# Mutating a nanobody against ribosomal protein uL22

The target was large ribosomal subunit protein uL22 from Rickettsia bellii.

Target sequence: MVQENKNFATAKAKSIRVSPRKLNLVAAFIRNMKVSEALVQLTFSPKRISKVVKACLQSAVANAENNLGLDIDRLVITNATVGKALVMKRVMPRAKGRATRINKFFSNLYITVTEKEDN

Starting nanobody, numbered sequentially along the chain: AVQLQASGGGFVQPGGSLRLSCAASGFDIEYNIMGWFRQAPGKEREFVSAIYALLDLTYYADSVKGRFTISRDNSKNTVYLQMNSLRAEDTATYYCARLERPNPLLVGLVGKYGVWGQGTQVTVSS

Structure prediction before any mutation:
């Protein structure tokens, strides 16, 4: 039985229309970063992928603060992982009965923030 | 083979401009933090600028802010450094490099770059 007192909170963003490869690179970029530093980097980036990752991180932070009373200034991103979600398969009709398959990837993002011990 | 080729150096008068190029092969610059460093004779190699193309994040040393602009062309797998308002103290050999891990706290740390190009000389003199 693991400890019941939690010093971490999680958030999940489902059905993100970004390839798992690209999303995982951003997840790796923020992993092990202080939440304050990660928010600055993500806010400064103009890319949509950064806004999506920022929103998920903010949800994890809100969970940590509102549900567990954790100190935002001590939060570190201890996990940032990506799962392949729904693949939307489309068929585009072509001449002579041939059809072309088109795959559209959706991803899930999981972020865990953990309150680190004071010095 | 992972390689970086820096080019575009030359002689220029103070106040002039040069554009450096860093062509990469063996990996995609889009998914890496790429940096520019410079080294004047008798001095340590120092950070100039870095870019993370995936997130369109750029970083500059205080000494070059407002004068230098880092950019990239992912289709050519090439990073650029536009150097304007050049000064005598900008004279150095300029190197491009790839950061080992995409971490913004490491962009200024020369020892954290694992792949280096050959240098290109920039000389600013009357």
């Amino acid at each position: 039985m693991v400890q019941e007192n939690k010093n971490f909170a999680t958030a999940k963003a489902k059905s993100i229309r970004v390839s798992p490869r690209k999303l995982n690179l951003v997840a790796a970029f923020i992993r092990n970063m202080k939440v304050s530093e990660a928010l600055v980097q993500l806010t400064f980036s103009p890319k949509r992928i950064s806004k999506v990752v920022k929103a998920c991180l903010q949800s994890a932070v809100a969970n940590a603060e509102n549900n567990l009373g954790l100190d935002i200034d001590r939060l570190v991103i201890t996990n940032a992982t990506v799962g392949k979600a729904l693949v939307m398969k489309r068929v585009m009709p072509r001449a002579k009965g041939r059809a072309t398959r088109i795959n559209k990837f959706f991803s899930n993002l999981y972020i865990t923030v953990t309150e680190k011990e004071d010095n | 083979a992972v390689q970086l080729q820096a080019s575009g150096g030359g002689f220029v008068q103070p106040g002039g401009s040069l554009r450096l190029s860093c062509a990469a092969s063996g990996f995609d610059i889009e998914y890496n933090i790429m940096g520019w460093f410079r080294q004047a004779p008798g001095k340590e190699r120092e950070f100039v600028s870095a870019i993370y193309a995936l997130l369109d994040l750029t970083y500059y040393a205080d000494s070059v802010k407002g004068r230098f602009t880092i950019s990239r062309d992912n289709s050519k797998n090439t990073v650029y450094l536009q150097m304007n308002s050049l000064r005598a103290e900008d004279t150095a050999t300029y190197y491009c490099a790839r950061l080992e891990r995409p971490n913004p706290l490491l962009v200024g740390l020369v020892g954290k770059y694992g792949v280096w190009g050959q240098g290109t000389q920039v000389t600013v003199s009357s």

All structures and binding changes here were predicted by computer, not measured.

## L57I

The CDR2 mutation L57I was predicted to impair binding. Leucine had rested against target F29, F44 and S45. Isoleucine kept F29 and S45 but traded F44 for Q41, and binder Y31 lost contact with target K22. Isoleucine branches closer to the backbone, which may have put F44 out of reach. The starting design was kept.

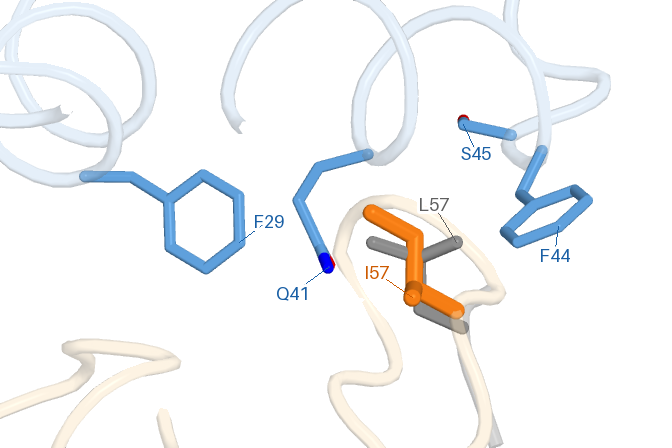
L57I beside target F29, Q41, F44 and S45, with the old side chain gray, the new one orange and target residues blue. Dashes in these pictures mark polar contacts in a single prediction; the text counts only contacts that most of the models share.

## E30Y, L55Y and Y59H

A variant with E30Y, L55Y and Y59H was expected to be a much weaker binder. Binder E30 had only grazed target K22, but L55 had lain against target V26 and F29, and Y59 had hydrogen-bonded to target Q41. The variant could not be placed reliably on the target, and no single mutation could be blamed. All were discarded.

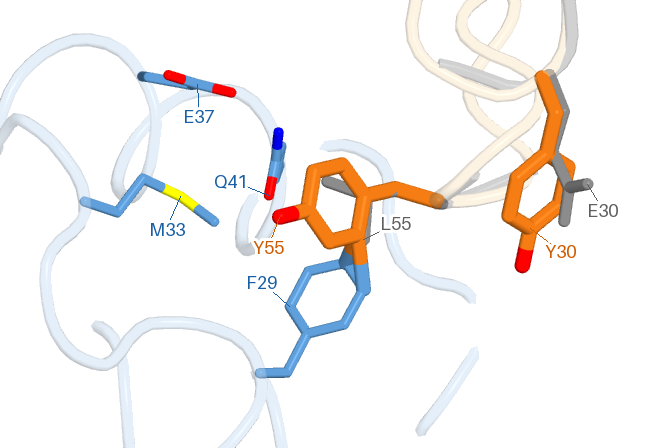
L55Y and E30Y near target F29, M33, E37 and Q41, with the old binder overlaid on the new pose.

## D56Q, P102S and P104Y

Together, D56Q, P102S and P104Y were predicted to be severely damaging. Binder D56 had touched target P46 and K47, P102 had skimmed target F29, and P104 had sat against target F29, M33 and Q41. Removing two prolines may have loosened CDR3, but the new pose was too uncertain to interpret. The starting design stayed.

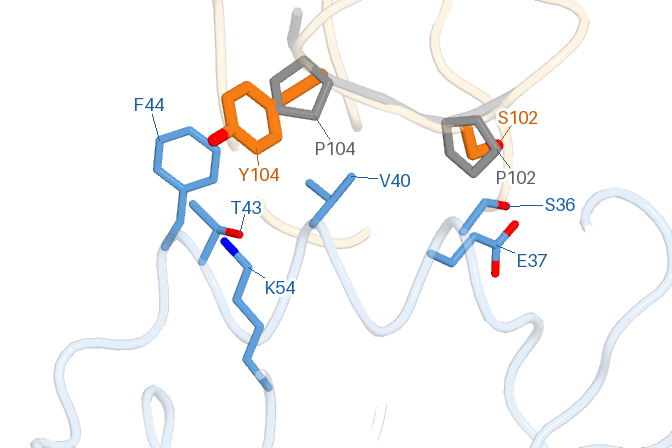
P104Y and P102S with target E37, V40, T43 and F44, the old binder superimposed on the new pose.

## D56E

Lengthening a CDR2 side chain with D56E was expected to reduce affinity. Glutamate kept the contacts with target P46 and K47 and added a salt bridge to K47. Elsewhere, binder Y31 and L105 gained contacts with target R21 and M33, while binder Y31 and L55 lost target K22 and V26, respectively. These mixed changes offered no clear explanation, and the mutation was dropped despite its salt bridge.

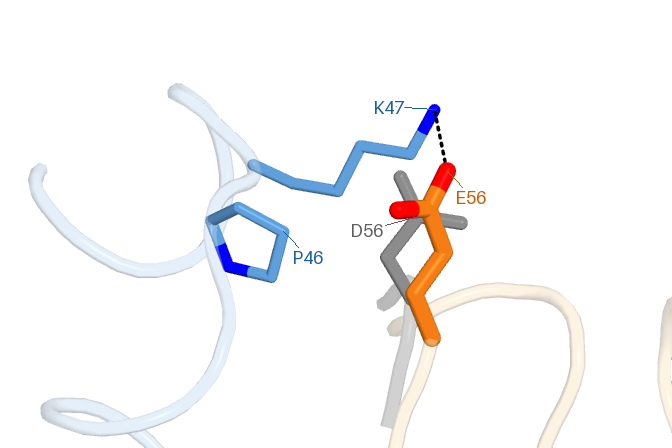
D56E beside target P46 and K47.

## Y31D, Y52F and L106G

The combination of Y31D, Y52F and L106G was predicted to improve binding. In CDR1, Y31 had leaned on target R21, K22 and L25. Aspartate kept the L25 contact and formed a salt bridge with R21, so a negative charge plausibly suited this basic stretch of helix.

Binder F52 met target F29 as tyrosine had, and binder I33 joined it there. Position 106 in CDR3 made no consistent contact before or after. The individual effects could not be separated, and all three mutations entered the best design so far.

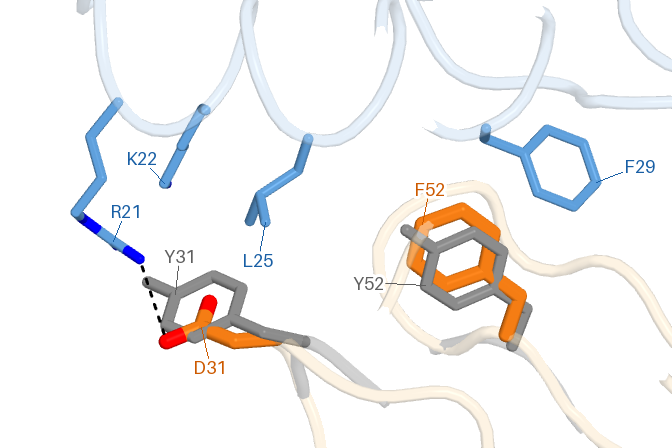
Y31D and Y52F with target R21, K22, L25 and F29.

## D56I

D56I was predicted to be tolerated, leaving binding about the same. Isoleucine touched target P46 and K47 as aspartate had, suggesting that a charge was not essential here. Binder L55 gained target S50, and framework R72 no longer sat near the similarly charged target K47. With no net benefit, D56 was retained.

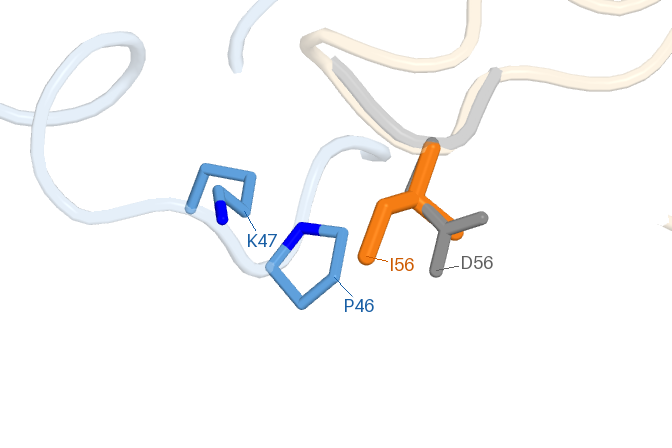
D56I next to target P46 and K47.

## V107I

In CDR3, V107I was expected to leave affinity essentially unchanged. Valine had made no lasting contact, and isoleucine only brushed target F29, as might be expected at the interface's edge. Binder E30 gained a salt bridge to target K22, while binder L57 lost target Q41. The mutation was not carried forward.

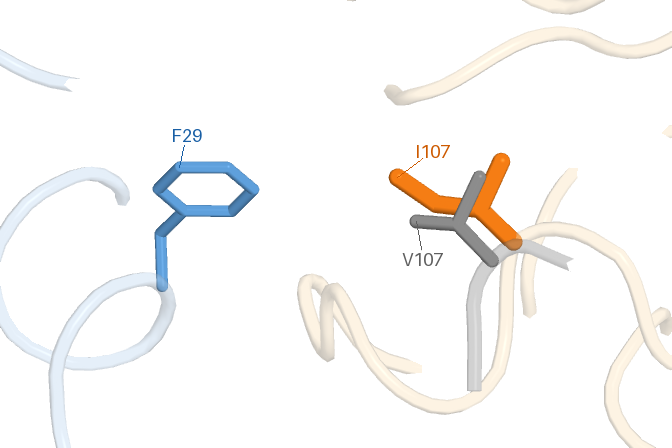
V107I with target F29.

## L54F, L57I and P104G

Combining L54F, L57I and P104G was predicted to be slightly helpful. In CDR2, F54 kept leucine's contacts with target K22 and L25 and also reached V26 and I49, whereas I57 gave up target Q41 and F44.

Binder P104 had no stable contact in the best design so far, but glycine formed a backbone-to-backbone hydrogen bond with target F29. Its neighbor N103 bonded to the backbone of target A28 and R31, and binder L105 met target N32. Glycine's flexibility may have let CDR3 settle more closely. All three mutations were carried forward.

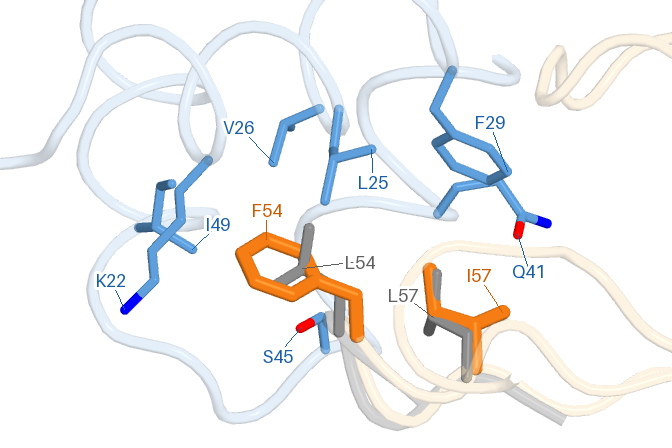
L54F and L57I among target K22, L25, V26, F29, Q41, S45 and I49.

## F54K, I57Y and P102M

F54K, I57Y and P102M were jointly predicted to impair binding greatly. Binder F54 had covered a largely nonpolar patch beside target K22, I57 had touched target F29 and S45, and P102 had lightly met target A28 and F29. Lysine may have been a poor match for that patch, but no trustworthy pose emerged to support the idea. The variant was set aside.

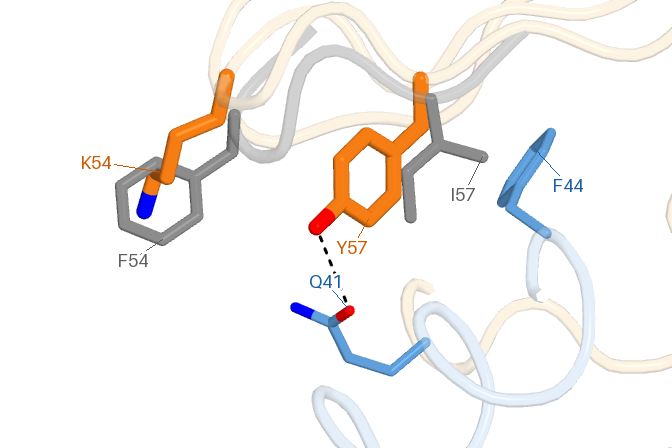
I57Y and F54K with target Q41 and F44, the old binder overlaid on the new pose.

## G104L

On its own, G104L was predicted to be harmful. Leucine reached target F29, M33, E37 and Q41, but glycine's backbone bond to F29 disappeared, as did the bonds from binder N103 to target A28 and R31. The added side-chain contact apparently could not replace the loop's hydrogen bonds, so G104 stayed.

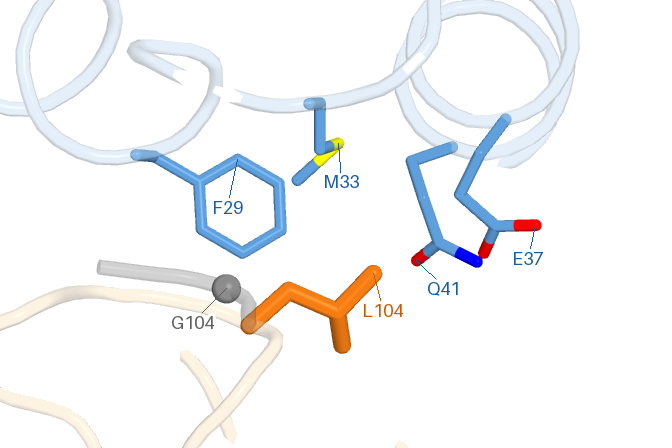
G104L beside target F29, M33, E37 and Q41.

## F52L, N103D and G104M

The variant carrying F52L, N103D and G104M was expected to be a weaker binder. Binder L52 and M104 both touched target F29, but the backbone bond at 104 was gone. D103 made only glancing contact with target A28 and R31, perhaps because an aspartate side chain cannot donate hydrogen bonds as asparagine does. Binder D31 also switched its salt bridge from target R21 to K22. The losses echoed G104L, though no one cause was isolated, and none of the mutations was kept.

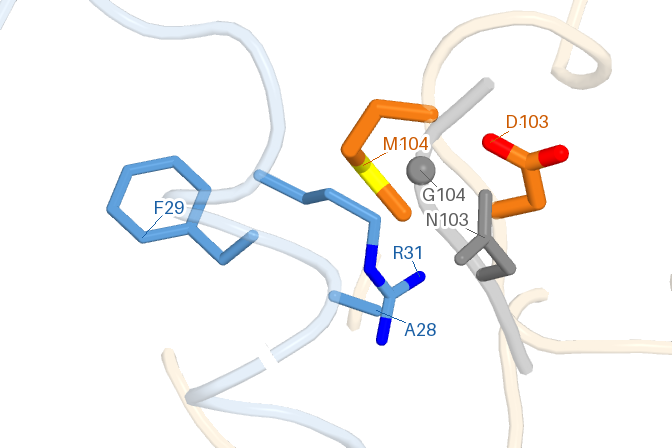
N103D and G104M near target A28, F29 and R31, with the old binder superimposed on the new pose.

## F54L

The reversion F54L was expected to enhance affinity slightly. Leucine held target K22 and L25 but released V26 and I49. Binder D56 gained contact with target K47, although binder R72 again approached that like charge. The contacts did not clearly explain the gain, but the ring's extra reach appeared unnecessary. This became the best design so far.

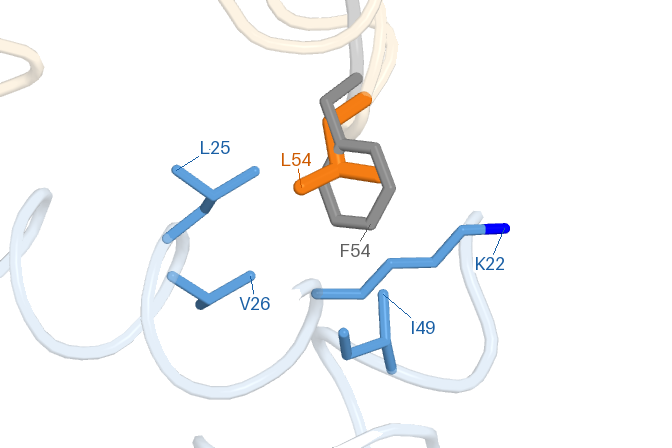
F54L with target K22, L25, V26 and I49.

## P102W

P102W was predicted to be highly damaging. In the best design so far, this CDR3 proline shared a backbone hydrogen bond with target F29. Tryptophan still bonded to that backbone and pressed against target F29 and M33, but binder I57 lost target F29 and Q41, and binder D56 lost its salt bridge to target K47. The bulky ring may have disturbed the fit of CDR2. Proline was retained.

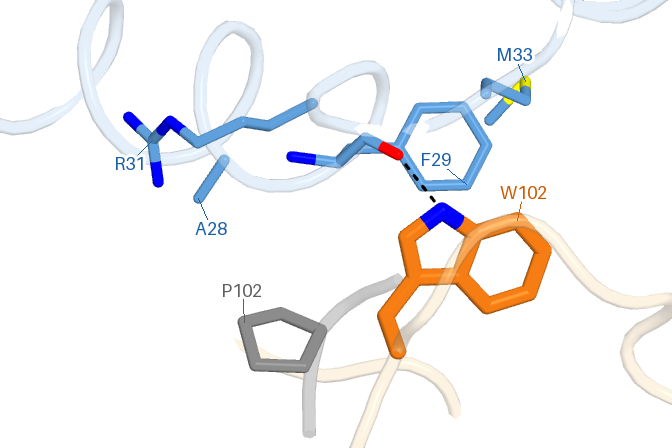
P102W near target A28, F29, R31 and M33, with the old binder overlaid on the new pose.

## I57L

Restoring leucine with I57L was predicted to be slightly advantageous. The side chain kept target F29 and S45 and exchanged Q41 for F44. This mirrored the first variant and strengthened the inference that leucine's shape fitted better against F44. The mutation joined the best design so far.

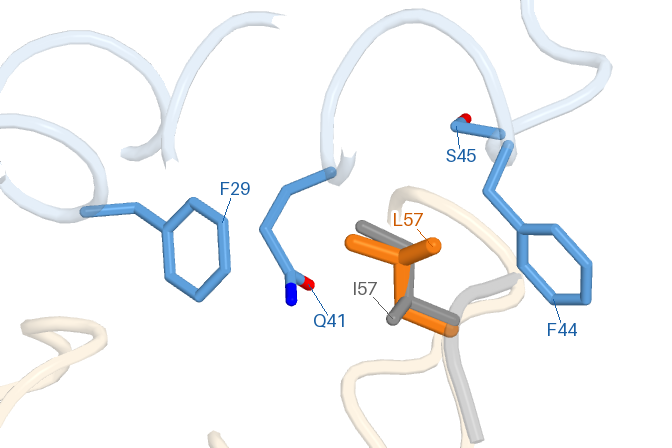
I57L beside target F29, Q41, F44 and S45.

## F52M, Y59Q and G104L

Introducing F52M, Y59Q and G104L was expected to reduce affinity sharply. The nanobody shifted on the target. Binder position 52 spread from target F29 onto L25 and V26, position 59 left target Q41 for F29 and M33, and position 104 moved its backbone bond from target F29 to R31. Binder D31 lost its salt bridge to target R21. The new contacts seemingly belonged to a poorer overall fit, and the variant was dropped.

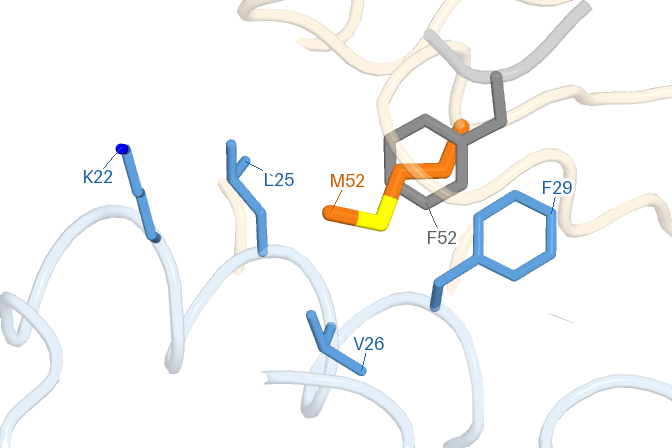
F52M with target K22, L25, V26 and F29.

## The final design

The best design overall came from the I57L step and was expected to be a much stronger binder than the starting nanobody. With positions 54 and 57 back to leucine, it carried Y31D, Y52F, P104G and L106G.

Final sequence: AVQLQASGGGFVQPGGSLRLSCAASGFDIEDNIMGWFRQAPGKEREFVSAIFALLDLTYYADSVKGRFTISRDNSKNTVYLQMNSLRAEDTATYYCARLERPNGLGVGLVGKYGVWGQGTQVTVSS

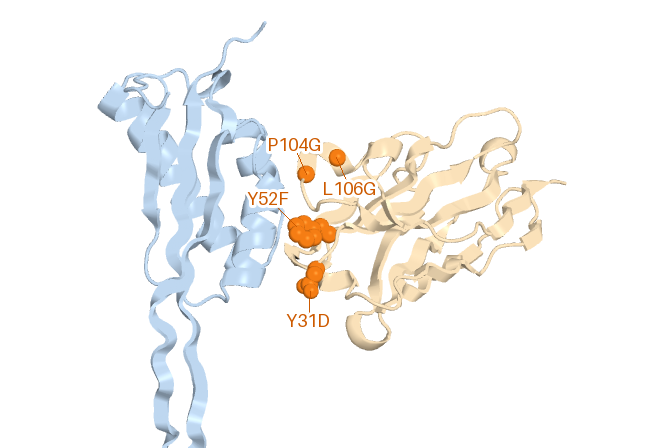
The final complex, with the target pale blue, the binder pale orange and side chains that differ from the start as orange spheres.

## What this target wants from a binder

The predictions favored a hydrophobic cluster around target F29, formed by binder I33, F52, L55 and L57. Leucine was preferred over isoleucine at 57, where it reached target F44, and slightly over phenylalanine at 54, beside target K22 and L25. In CDR3, they favored compact P102 and G104, both hydrogen-bonded through their backbones to target F29.

Polar contacts flanked this core: binder D31 with target R21, binder Y59 with target Q41, and binder D56 with target K47. The first two were never tested alone, while position 56 accepted isoleucine but fared worse with glutamate.

The predictions argued against bulky side chains at 102 and 104, and against gaining contact at the cost of the CDR3 hydrogen bonds or the fit of CDR2.